# A nanobody against a DUF192 domain-containing protein

How does a binder grip a surface that mixes exposed backbone, aromatic rings and small polar side chains? Backbone needs precisely placed hydrogen-bond partners, rings favor nonpolar company, and polar groups need compensation for any water they lose. A DUF192 domain-containing protein from Alphaproteobacteria poses this problem with a short strand flanked by loops.

Target sequence: MPLAACSDDSRLVVNSASGAHAFTVEVVDTPETRAQGLMYVMELAPDAGMLFDFKEERGVSFWMRNTFIPLDMIFITADGVVKNVHVNARPHDTTSIPSDGPVQYVLEIPGGRSVELGIEAGDMVEHARIAPAQ

Starting nanobody (VHH): QVQLVESGGGLVQAGGSLRLSCAASGSISDISQSGWYRQAPGKQRELVAVIEDGDKTQYADSVEGRSTISSDNAKNTVYLQLSSLKPEDTAVYYCNAVRYLGESSKVGESYWGQGTQVTVSS

Modelled complex:
């Protein structure tokens, strides 16, 4: 069981006007793991999330097929800027939720958490995989 | 690879109507959802209408009752009919198309047009 936690790939921080907000994330970065995402998951702790890494910027879309809990979807550029946020995606809803243009990462967290914490477009995301602008 | 080209925007007086068109080309046989979004200056892009599988539609509350989304598969074109236009409908309108990479996939490919300006004068 590799414990690569010393690089802390599980820790993500969103820096907002309201403060710094830490999450413990599982990273998914293969076509197969991204396709599954948080499908079939029955609960997610308030500070837990899943970070999707598409390895390059592209237009992406998500839906809530086979997804049993409400989620917020935070779309993030390659340099760690929040592009747009979709609040409270409804379980089982197959209506498409697109990024507002090219992004490399998506962070899924429990539905409503982004509003509770004041996470908005333009906020900066820190994570071991995300190289900041400049 | 999908290209979307919007047309039909322009200047219209309040109370008027417009029909926006979104012509799709490229690898379009498996597009599962199409829609229209709009973005006013300084605001985030917002949903206007979406059509799934050619018959399931959903509308934003702000345009419900005064908009119709439809598709013409022979022309690979999606339409948005807007009526009873108000100054607050002024925005760039964007066409969106989505392809999911498998029926059990949470993630799909998303494509956008360049946008067409709609300006509603009072």
């Amino acid at each position: 069981m590799p414990l690569a936690a010393c690089s802390d790939d599980s820790r993500l921080v969103v820096n907002s006007a309201s403060g710094a907000h830490a999450f413990t994330v599982e990273v998914v970065d293969t076509p197969e793991t991204r396709a599954q995402g948080l499908m079939y998951v029955m609960e997610l702790a308030p500070d837990a999330g899943m970070l999707f890494d598409f390895k390059e910027e592209r237009g992406v879309s998500f839906w809530m097929r086979n997804t049993f809990i409400p989620l917020d979807m935070i779309f993030i550029t390659a340099d760690g800027v929040v592009k747009n946020v979709h609040v409270n995606a409804r379980p089982h809803d197959t209506t498409s939720i697109p990024s507002d243009g090219p992004v490399q990462y998506v962070l899924e967290i429990p539905g409503g958490r982004s509003v509770e914490l004041g996470i908005e477009a333009g906020d900066m995301v820190e994570h071991a995989r995300i190289a900041p602008a400049q | 690879q999908v290209q979307l080209v919007e047309s039909g925007g322009g200047l219209v007086q309040a109370g008027g109507s417009l029909r926006l068109s979104c012509a799709a080309s490229g690898s379009i046989s498996d597009i599962s959802q199409s829609g229209w979004y709009r973005q006013a200056p300084g605001k985030q892009r917002e949903l206007v209408a979406v059509i799934e599988d050619g018959d399931k539609t959903q509308y934003a509350d702000s345009v419900e009752g005064r908009s119709t989304i439809s598709s013409d598969n022979a022309k690979n074109t999606v339409y948005l009919q807007l009526s009873s236009l108000k100054p607050e409908d002024t925005a760039v309108y964007y066409c969106n198309a989505v392809r999911y990479l498998g029926e059990s996939s949470k993630v799909g490919e998303s494509y956008w047009g360049q946008g067409t300006q709609v300006t509603v004068s009072s």

All structures and outcomes here are computed, with each replacement's effect inferred from a modelled complex rather than measured. Numbering is sequential along each chain and follows no antibody scheme. Replacements always refer to the binder, and each variant is built on the running best, initially the starting design.

## CDR3 along the target strand

Binder Y100, in CDR3, lies against target S61, F62 and W63, hydrogen-bonding to S61 and the F62 backbone. How would binding shift with Y100L?

Prediction: It would probably not shift. Leucine keeps only the W63 contact, while binder S105 gains one with target A35. The tyrosine's hydrogen bonds seem to bring little net benefit, and Y100 stays.

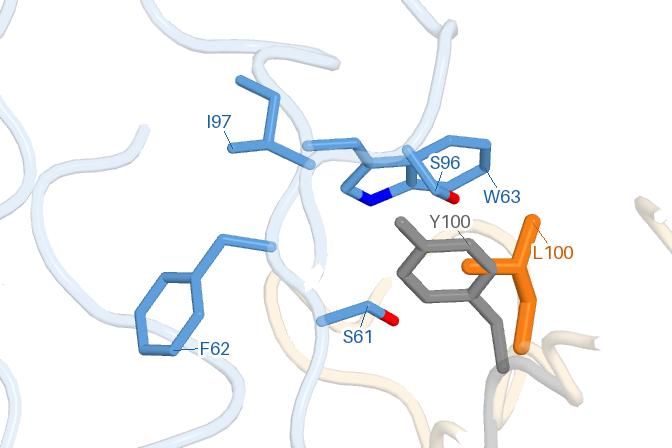
Y100L beside target S61, F62 and W63, with the old side chain in gray, the new one in orange and target residues in blue. Only one of the repeated predictions is pictured each time, with dashes for its possible hydrogen bonds; only those that persist from model to model count as bonds in the text.

Binder K106 contacts target F52 and F62, forms a salt bridge with target E108, and pairs its backbone with A35 and W63. Binder S110 rests on target G59 and V60, with a backbone bond to G59. Is K106H/S110A an upgrade?

Prediction: Yes, and it becomes the running best. Histidine keeps the backbone pairing, trades the salt bridge for a hydrogen bond to E108, and also reaches target G37 and M39. Alanine preserves the serine's contacts. The ring may fill its site more snugly, though the gain cannot be assigned to either replacement alone.

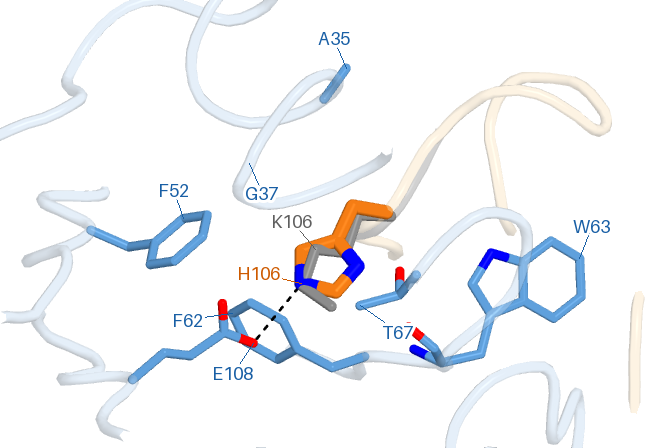
K106H among target A35, G37, F52, F62, W63 and E108.

Binder Y100 keeps its earlier contacts and now also hydrogen-bonds to target S96. Rank Y100S against the running best: which binds more strongly?

Prediction: Neither; they look equivalent. Serine only grazes target W63. Binder Q33 gives up some hydrogen bonds and V107 leaves target F54, while binder Q33 and N96 settle against target S96 and P98. Tyrosine may cost about as much to bury as it earns. It stays for now.

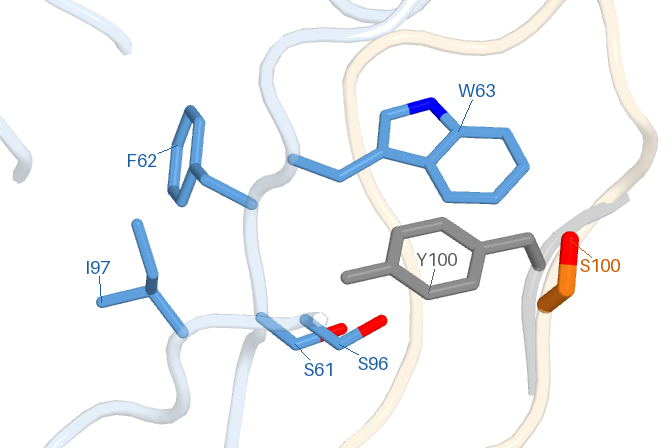
Y100S near target S61, F62, W63 and S96.

Binder A110 sits against target G59 and V60, its backbone bonded to G59. Is A110F something you would regret ordering?

Prediction: Probably; binding gets far worse. No reliable bound arrangement emerges, so new contacts cannot be read. A phenyl ring may be too bulky where the backbones run so close.

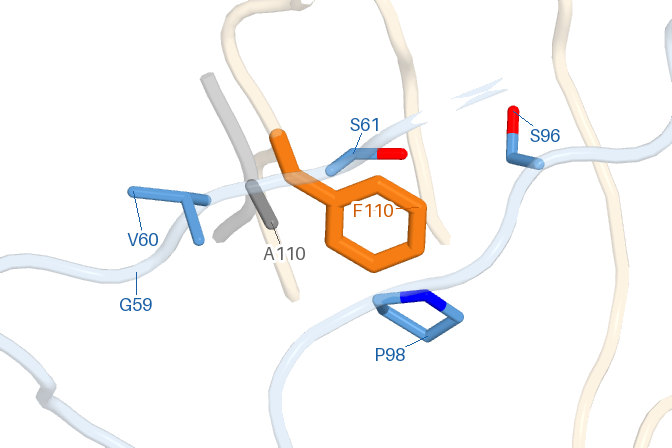
A110F with target G59, V60, S61 and P98.

Binder V107 nestles among target R34, F52, F54 and F62, while binder E109 only brushes G59. Where does V107K/E109D stand relative to the running best?

Prediction: Far behind. Lysine leaves the valine's pocket for target S61, F62, W63 and T94, and aspartate forms a salt bridge with target R58. Vacating an aromatic pocket plausibly outweighs the new ion pair, although the replacements are not tested separately.

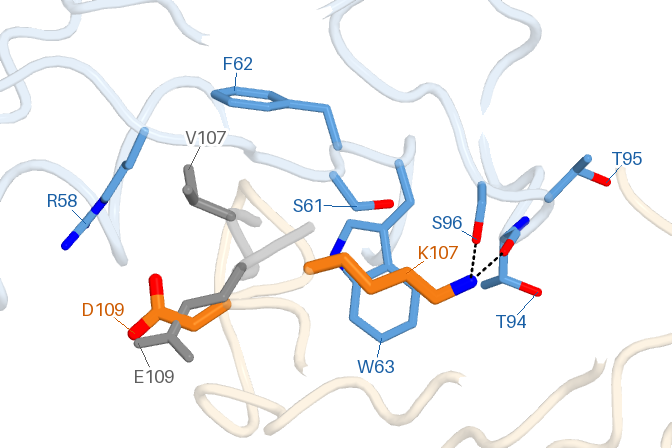
V107K/E109D with target R58, S61, F62, W63 and T94.

## The strand and its neighboring loops

Binder Q33, in CDR1, hydrogen-bonds to the target backbone at T94 and S96 and to the S96 side chain. Binder Y100 lies along target S61 to W63. Would Q33E/Y100F disrupt binding?

Prediction: Yes, binding weakens. Glutamate keeps only the bond to the S96 side chain, perhaps because it cannot donate to backbone carbonyls as glutamine can. Phenylalanine retains the packing on S61 to W63 without the hydrogen bonds. This pair alone cannot show which loss matters.

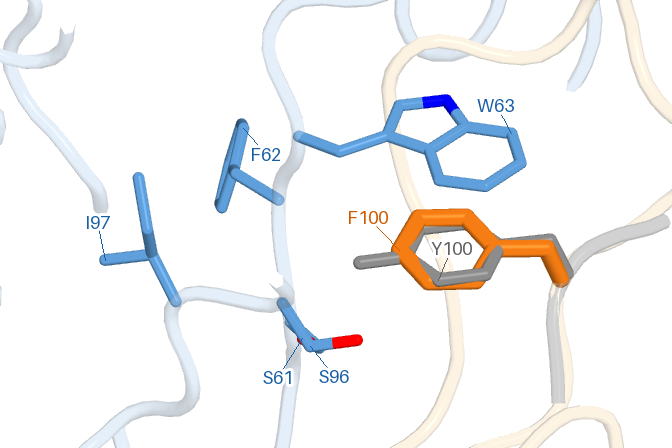
Y100F beside target S61, F62, W63 and S96.

Binder N96 makes faint contact with target P98, and binder G108 pairs its backbone with target S61. How would binding shift with N96T/G108A?

Prediction: It would likely weaken sharply, and the model finds no convincing complex. Even a methyl group could crowd the backbone pairing at G108, but N96T may also contribute.

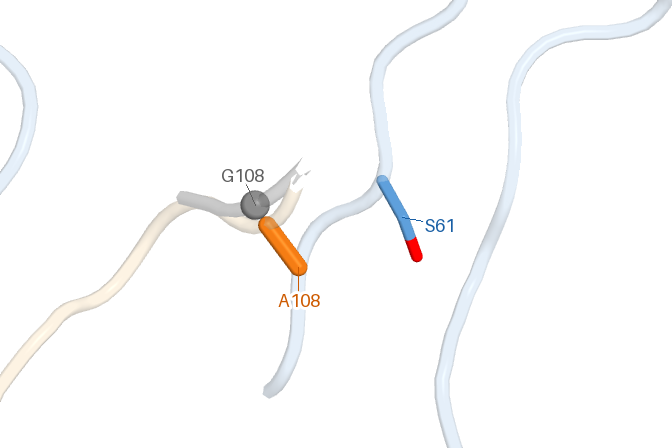
G108A next to target S61.

Binder S105 hydrogen-bonds through its backbone to target W63. Is S105L an upgrade?

Prediction: No, it is a large downgrade. The bond survives and leucine adds contact with target A35, so the contacts do not explain the drop. Serine may suit the shape or solvent exposure of this part of CDR3.

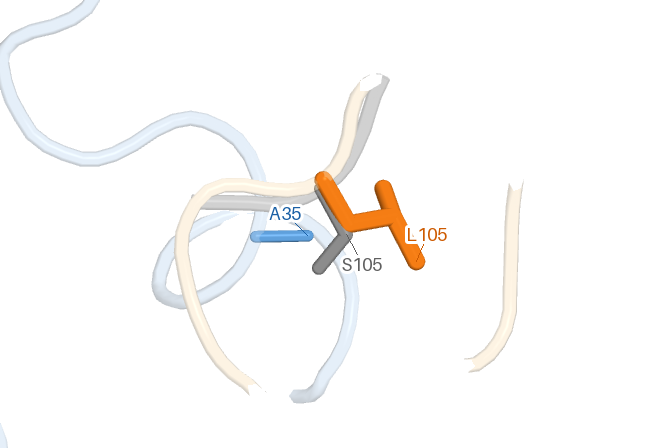
S105L next to target A35.

Binder Y100 covers target S61 to W63, and binder A110 meets G59 and V60. Rank Y100H/A110Y against the running best: which binds more strongly?

Prediction: The running best, by a wide margin. The variant has no dependable placement on the target. Since A110F alone has the same effect, bulk at binder position 110 is the likelier cause, and the histidine's effect remains unknown.

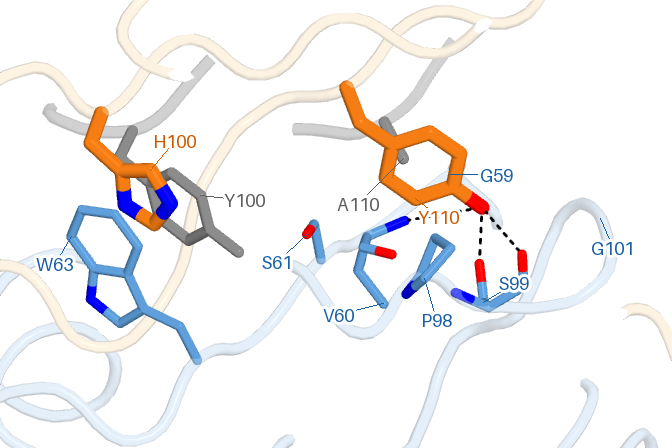
Y100H/A110Y with target G59, V60, S61, W63 and P98.

Binder V98, in CDR3, touches target S61 and S96. Is V98L something you would regret ordering?

Prediction: Probably; binding falls steeply. Leucine touches only S61, and binder Q33 loses its bonds to the target backbone at T94 and S96. The longer side chain may push that loop away from CDR1.

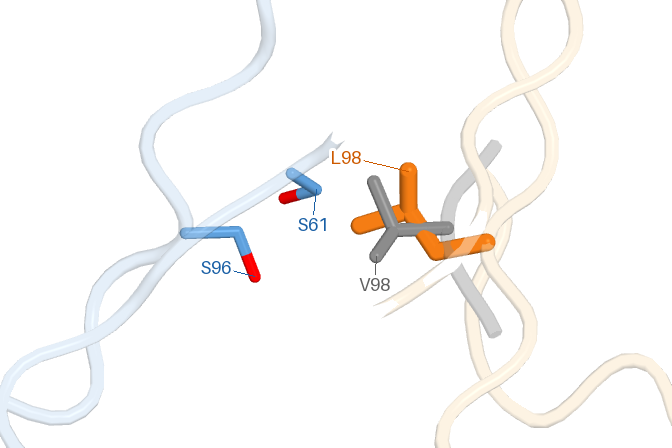
V98L with target S61 and S96.

Binder E52, in CDR2, is at the edge of contact with target T94, and binder A110 bonds to the G59 backbone. Where does E52F/A110P stand?

Prediction: Far behind the running best. Phenylalanine only skims target T94 and T95. Proline touches G59, V60 and S61 but loses the backbone bond, and binder W112 loses its bond to target S99. A new salt bridge from binder R45 to target D100 does not compensate. Proline's lack of an amide hydrogen is a plausible cause, though E52F is not ruled out.

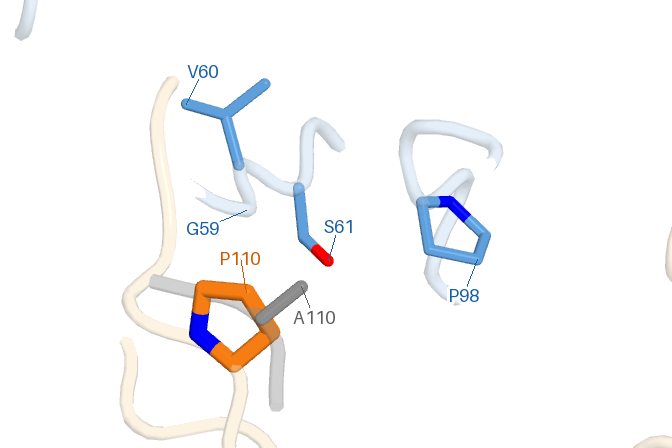
A110P with target G59, V60, S61 and P98.

Binder Q33 bonds to target T94 and S96, and binder G108 to the S61 backbone. Would Q33Y/G108A disrupt binding?

Prediction: Yes, severely, leaving no trustworthy model of the complex. Both variants containing G108A behave this way, which casts suspicion on the alanine without isolating it. Tyrosine may also fit poorly in the glutamine's place.

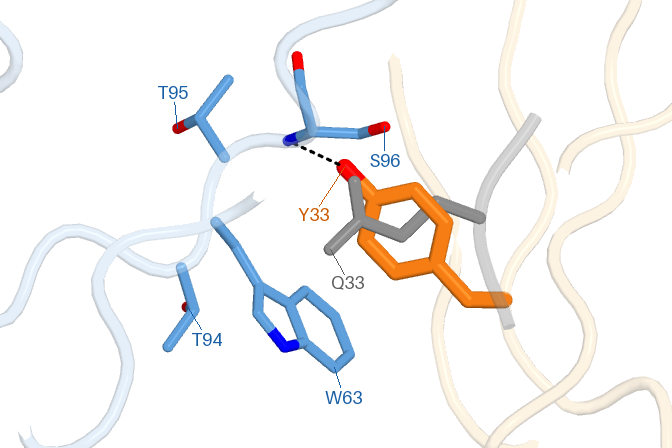
Q33Y with target W63, T94, T95 and S96.

## Around target S61, W63 and the T95 loop

Binder Y100 packs along target S61 to W63 and hydrogen-bonds to S61, S96 and the F62 backbone. How would binding shift with Y100F alone?

Prediction: It would probably strengthen, and this variant becomes the running best. Phenylalanine packs against target S61, F62, W63 and S96, while binder Q33 and N96 gain contact with target S96 and P98. The ring seems to provide useful packing without the cost of burying a hydroxyl. This also points to Q33E as the liability in Q33E/Y100F.

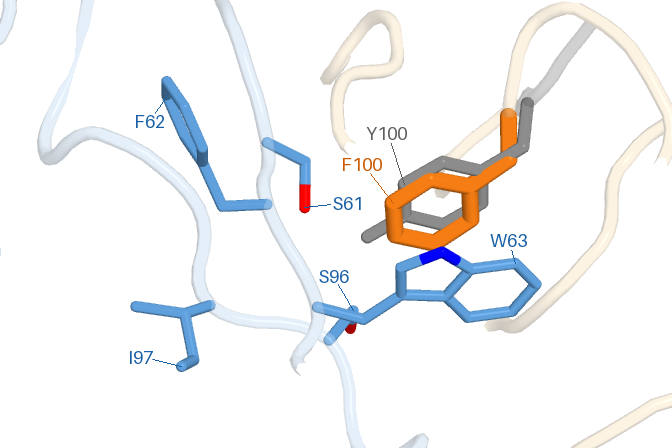
Y100F with target S61, F62, W63 and S96.

Binder Q58, in CDR2, touches and hydrogen-bonds to target T95. Is Q58K an upgrade?

Prediction: No, it is a sideways move, so Q58 stays. Lysine still touches T95 and gains a salt bridge with target D93, but loses the hydrogen bond and approaches the positive target R90. These effects may cancel.

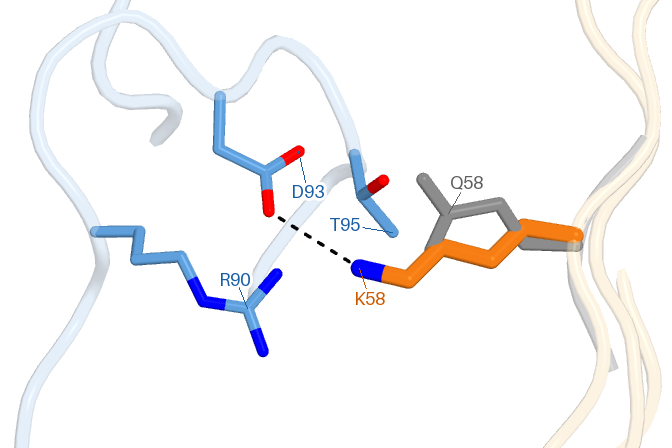
Q58K with target R90, D93 and T95.

Binder V98 rests between target S61 and S96. Rank V98A against the running best: which binds more strongly?

Prediction: Neither; they look level, and valine stays. Alanine scarcely reaches either serine. Set beside V98L, this suggests that avoiding crowding matters more here than filling space.

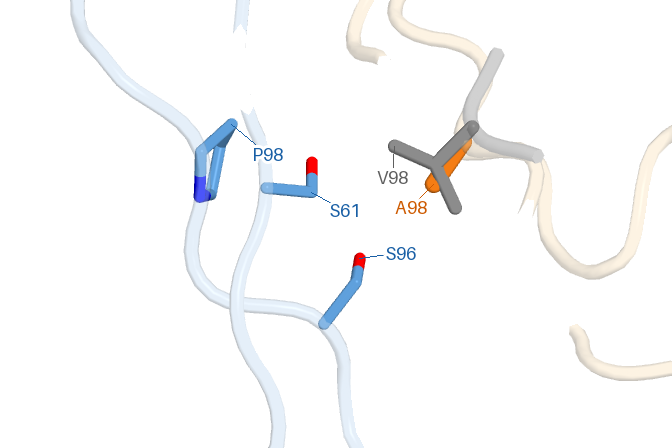
V98A with target S61, S96 and P98.

Binder F100 spans target S61, F62, W63 and S96, and binder S105 bonds through its backbone to W63. Is F100I/S105E something you would regret ordering?

Prediction: Probably; binding gets much worse. Isoleucine touches only W63, glutamate keeps the backbone bond, and binder Q33 packs less well on target S96. Lost ring contacts may contribute, as may a larger residue at binder position 105, echoing S105L.

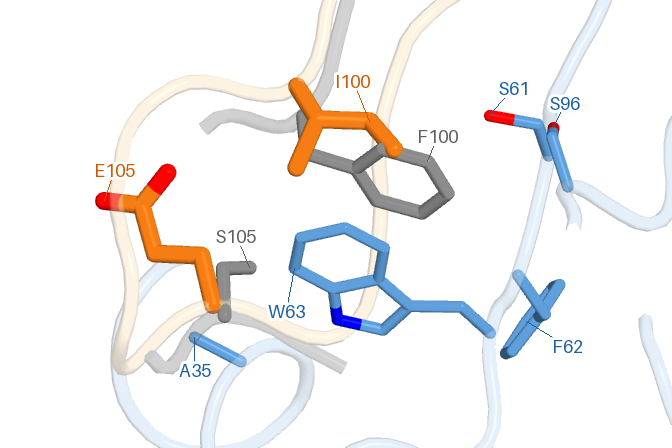
F100I/S105E with target A35, S61, F62, W63 and S96.

Binder F100 lies across that same patch of target S61, F62, W63 and S96. Where does F100M alone stand?

Prediction: Behind the running best. Methionine reaches only W63, and binder Q33 loses its bond to the target S96 side chain, though binder A110 gains contact with target P98. A flexible chain apparently cannot match the flat ring's coverage.

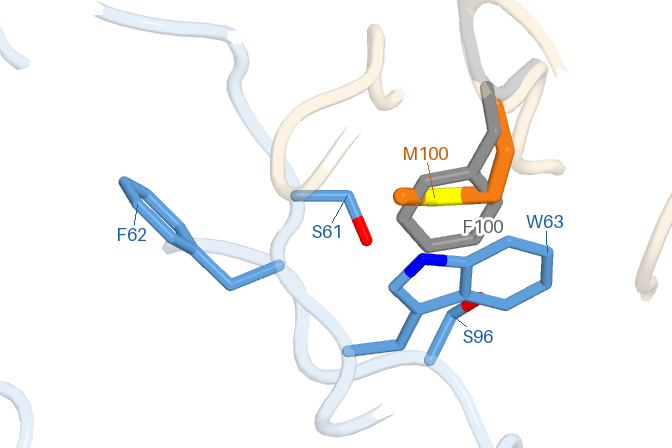
F100M with target S61, F62, W63 and S96.

## The outskirts of CDR1 and CDR2

Binder D30, in CDR1, and D55, in CDR2, make no lasting contact with the target. Would D30L/D55G disrupt binding?

Prediction: No, binding looks undisturbed. The new residues also stay clear of the target, which probably explains the indifference. Neither is carried forward.

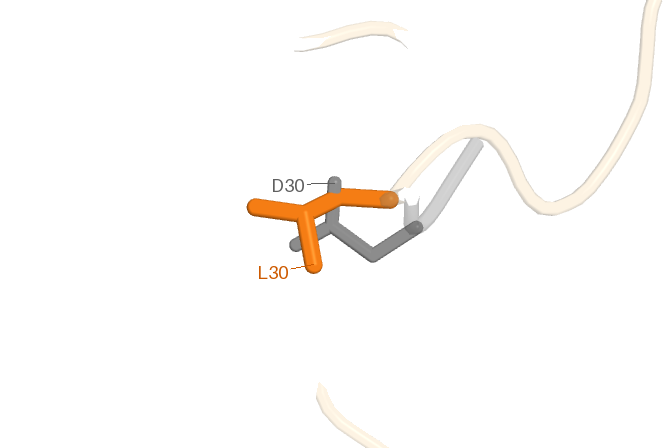
D30L, with no target residue close enough to be drawn.

## What this target wants

The overall best design carries Y100F/K106H/S110A. It has a confidently modelled interface and is predicted to bind far better than the starting nanobody.

Final sequence: QVQLVESGGGLVQAGGSLRLSCAASGSISDISQSGWYRQAPGKQRELVAVIEDGDKTQYADSVEGRSTISSDNAKNTVYLQLSSLKPEDTAVYYCNAVRFLGESSHVGEAYWGQGTQVTVSS

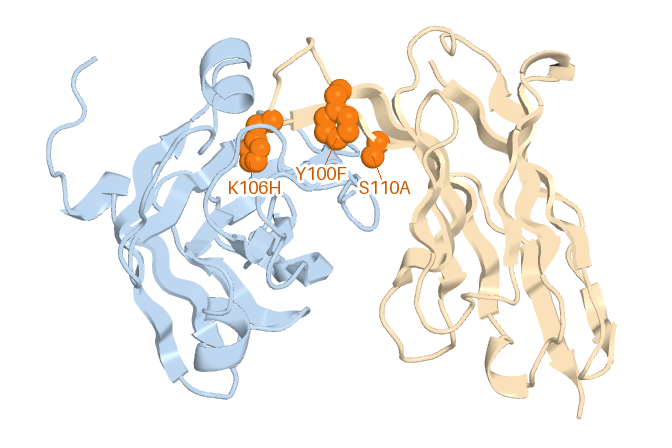
The whole final complex, with the target in pale blue, the binder in pale orange and side chains that differ from the start as orange spheres.

The predictions favor a CDR3 that runs closely along the target backbone, with binder positions 106, 108 and 110 pairing with target A35 and W63, S61, and G59, respectively. They favor a small residue with a free amide hydrogen at binder position 110, serine at 105, and valine or alanine at 98. Glycine is the safer choice at 108, although its replacement is never tested alone.

Side chains anchor this backbone pairing. Phenylalanine is the best residue tried at binder position 100, beside target W63. Binder H106, introduced together with A110, sits among target M39, F52 and F62 while bonding to target E108, and binder V107 fills the adjoining aromatic pocket. Binder Q33 supplies a neutral amide to the target's T94 to S96 loop. Framework Y37 and W112 cover target P98, but their importance is untested.

The predictions argue against bulky rings at binder position 110, leucine at 98 or 105, and glutamate at 33. With less certainty, they also discourage proline at 110 and lysine at 107. No variant that adds a salt bridge is predicted to improve binding, so close fit and intact backbone hydrogen bonds appear to be the better guide.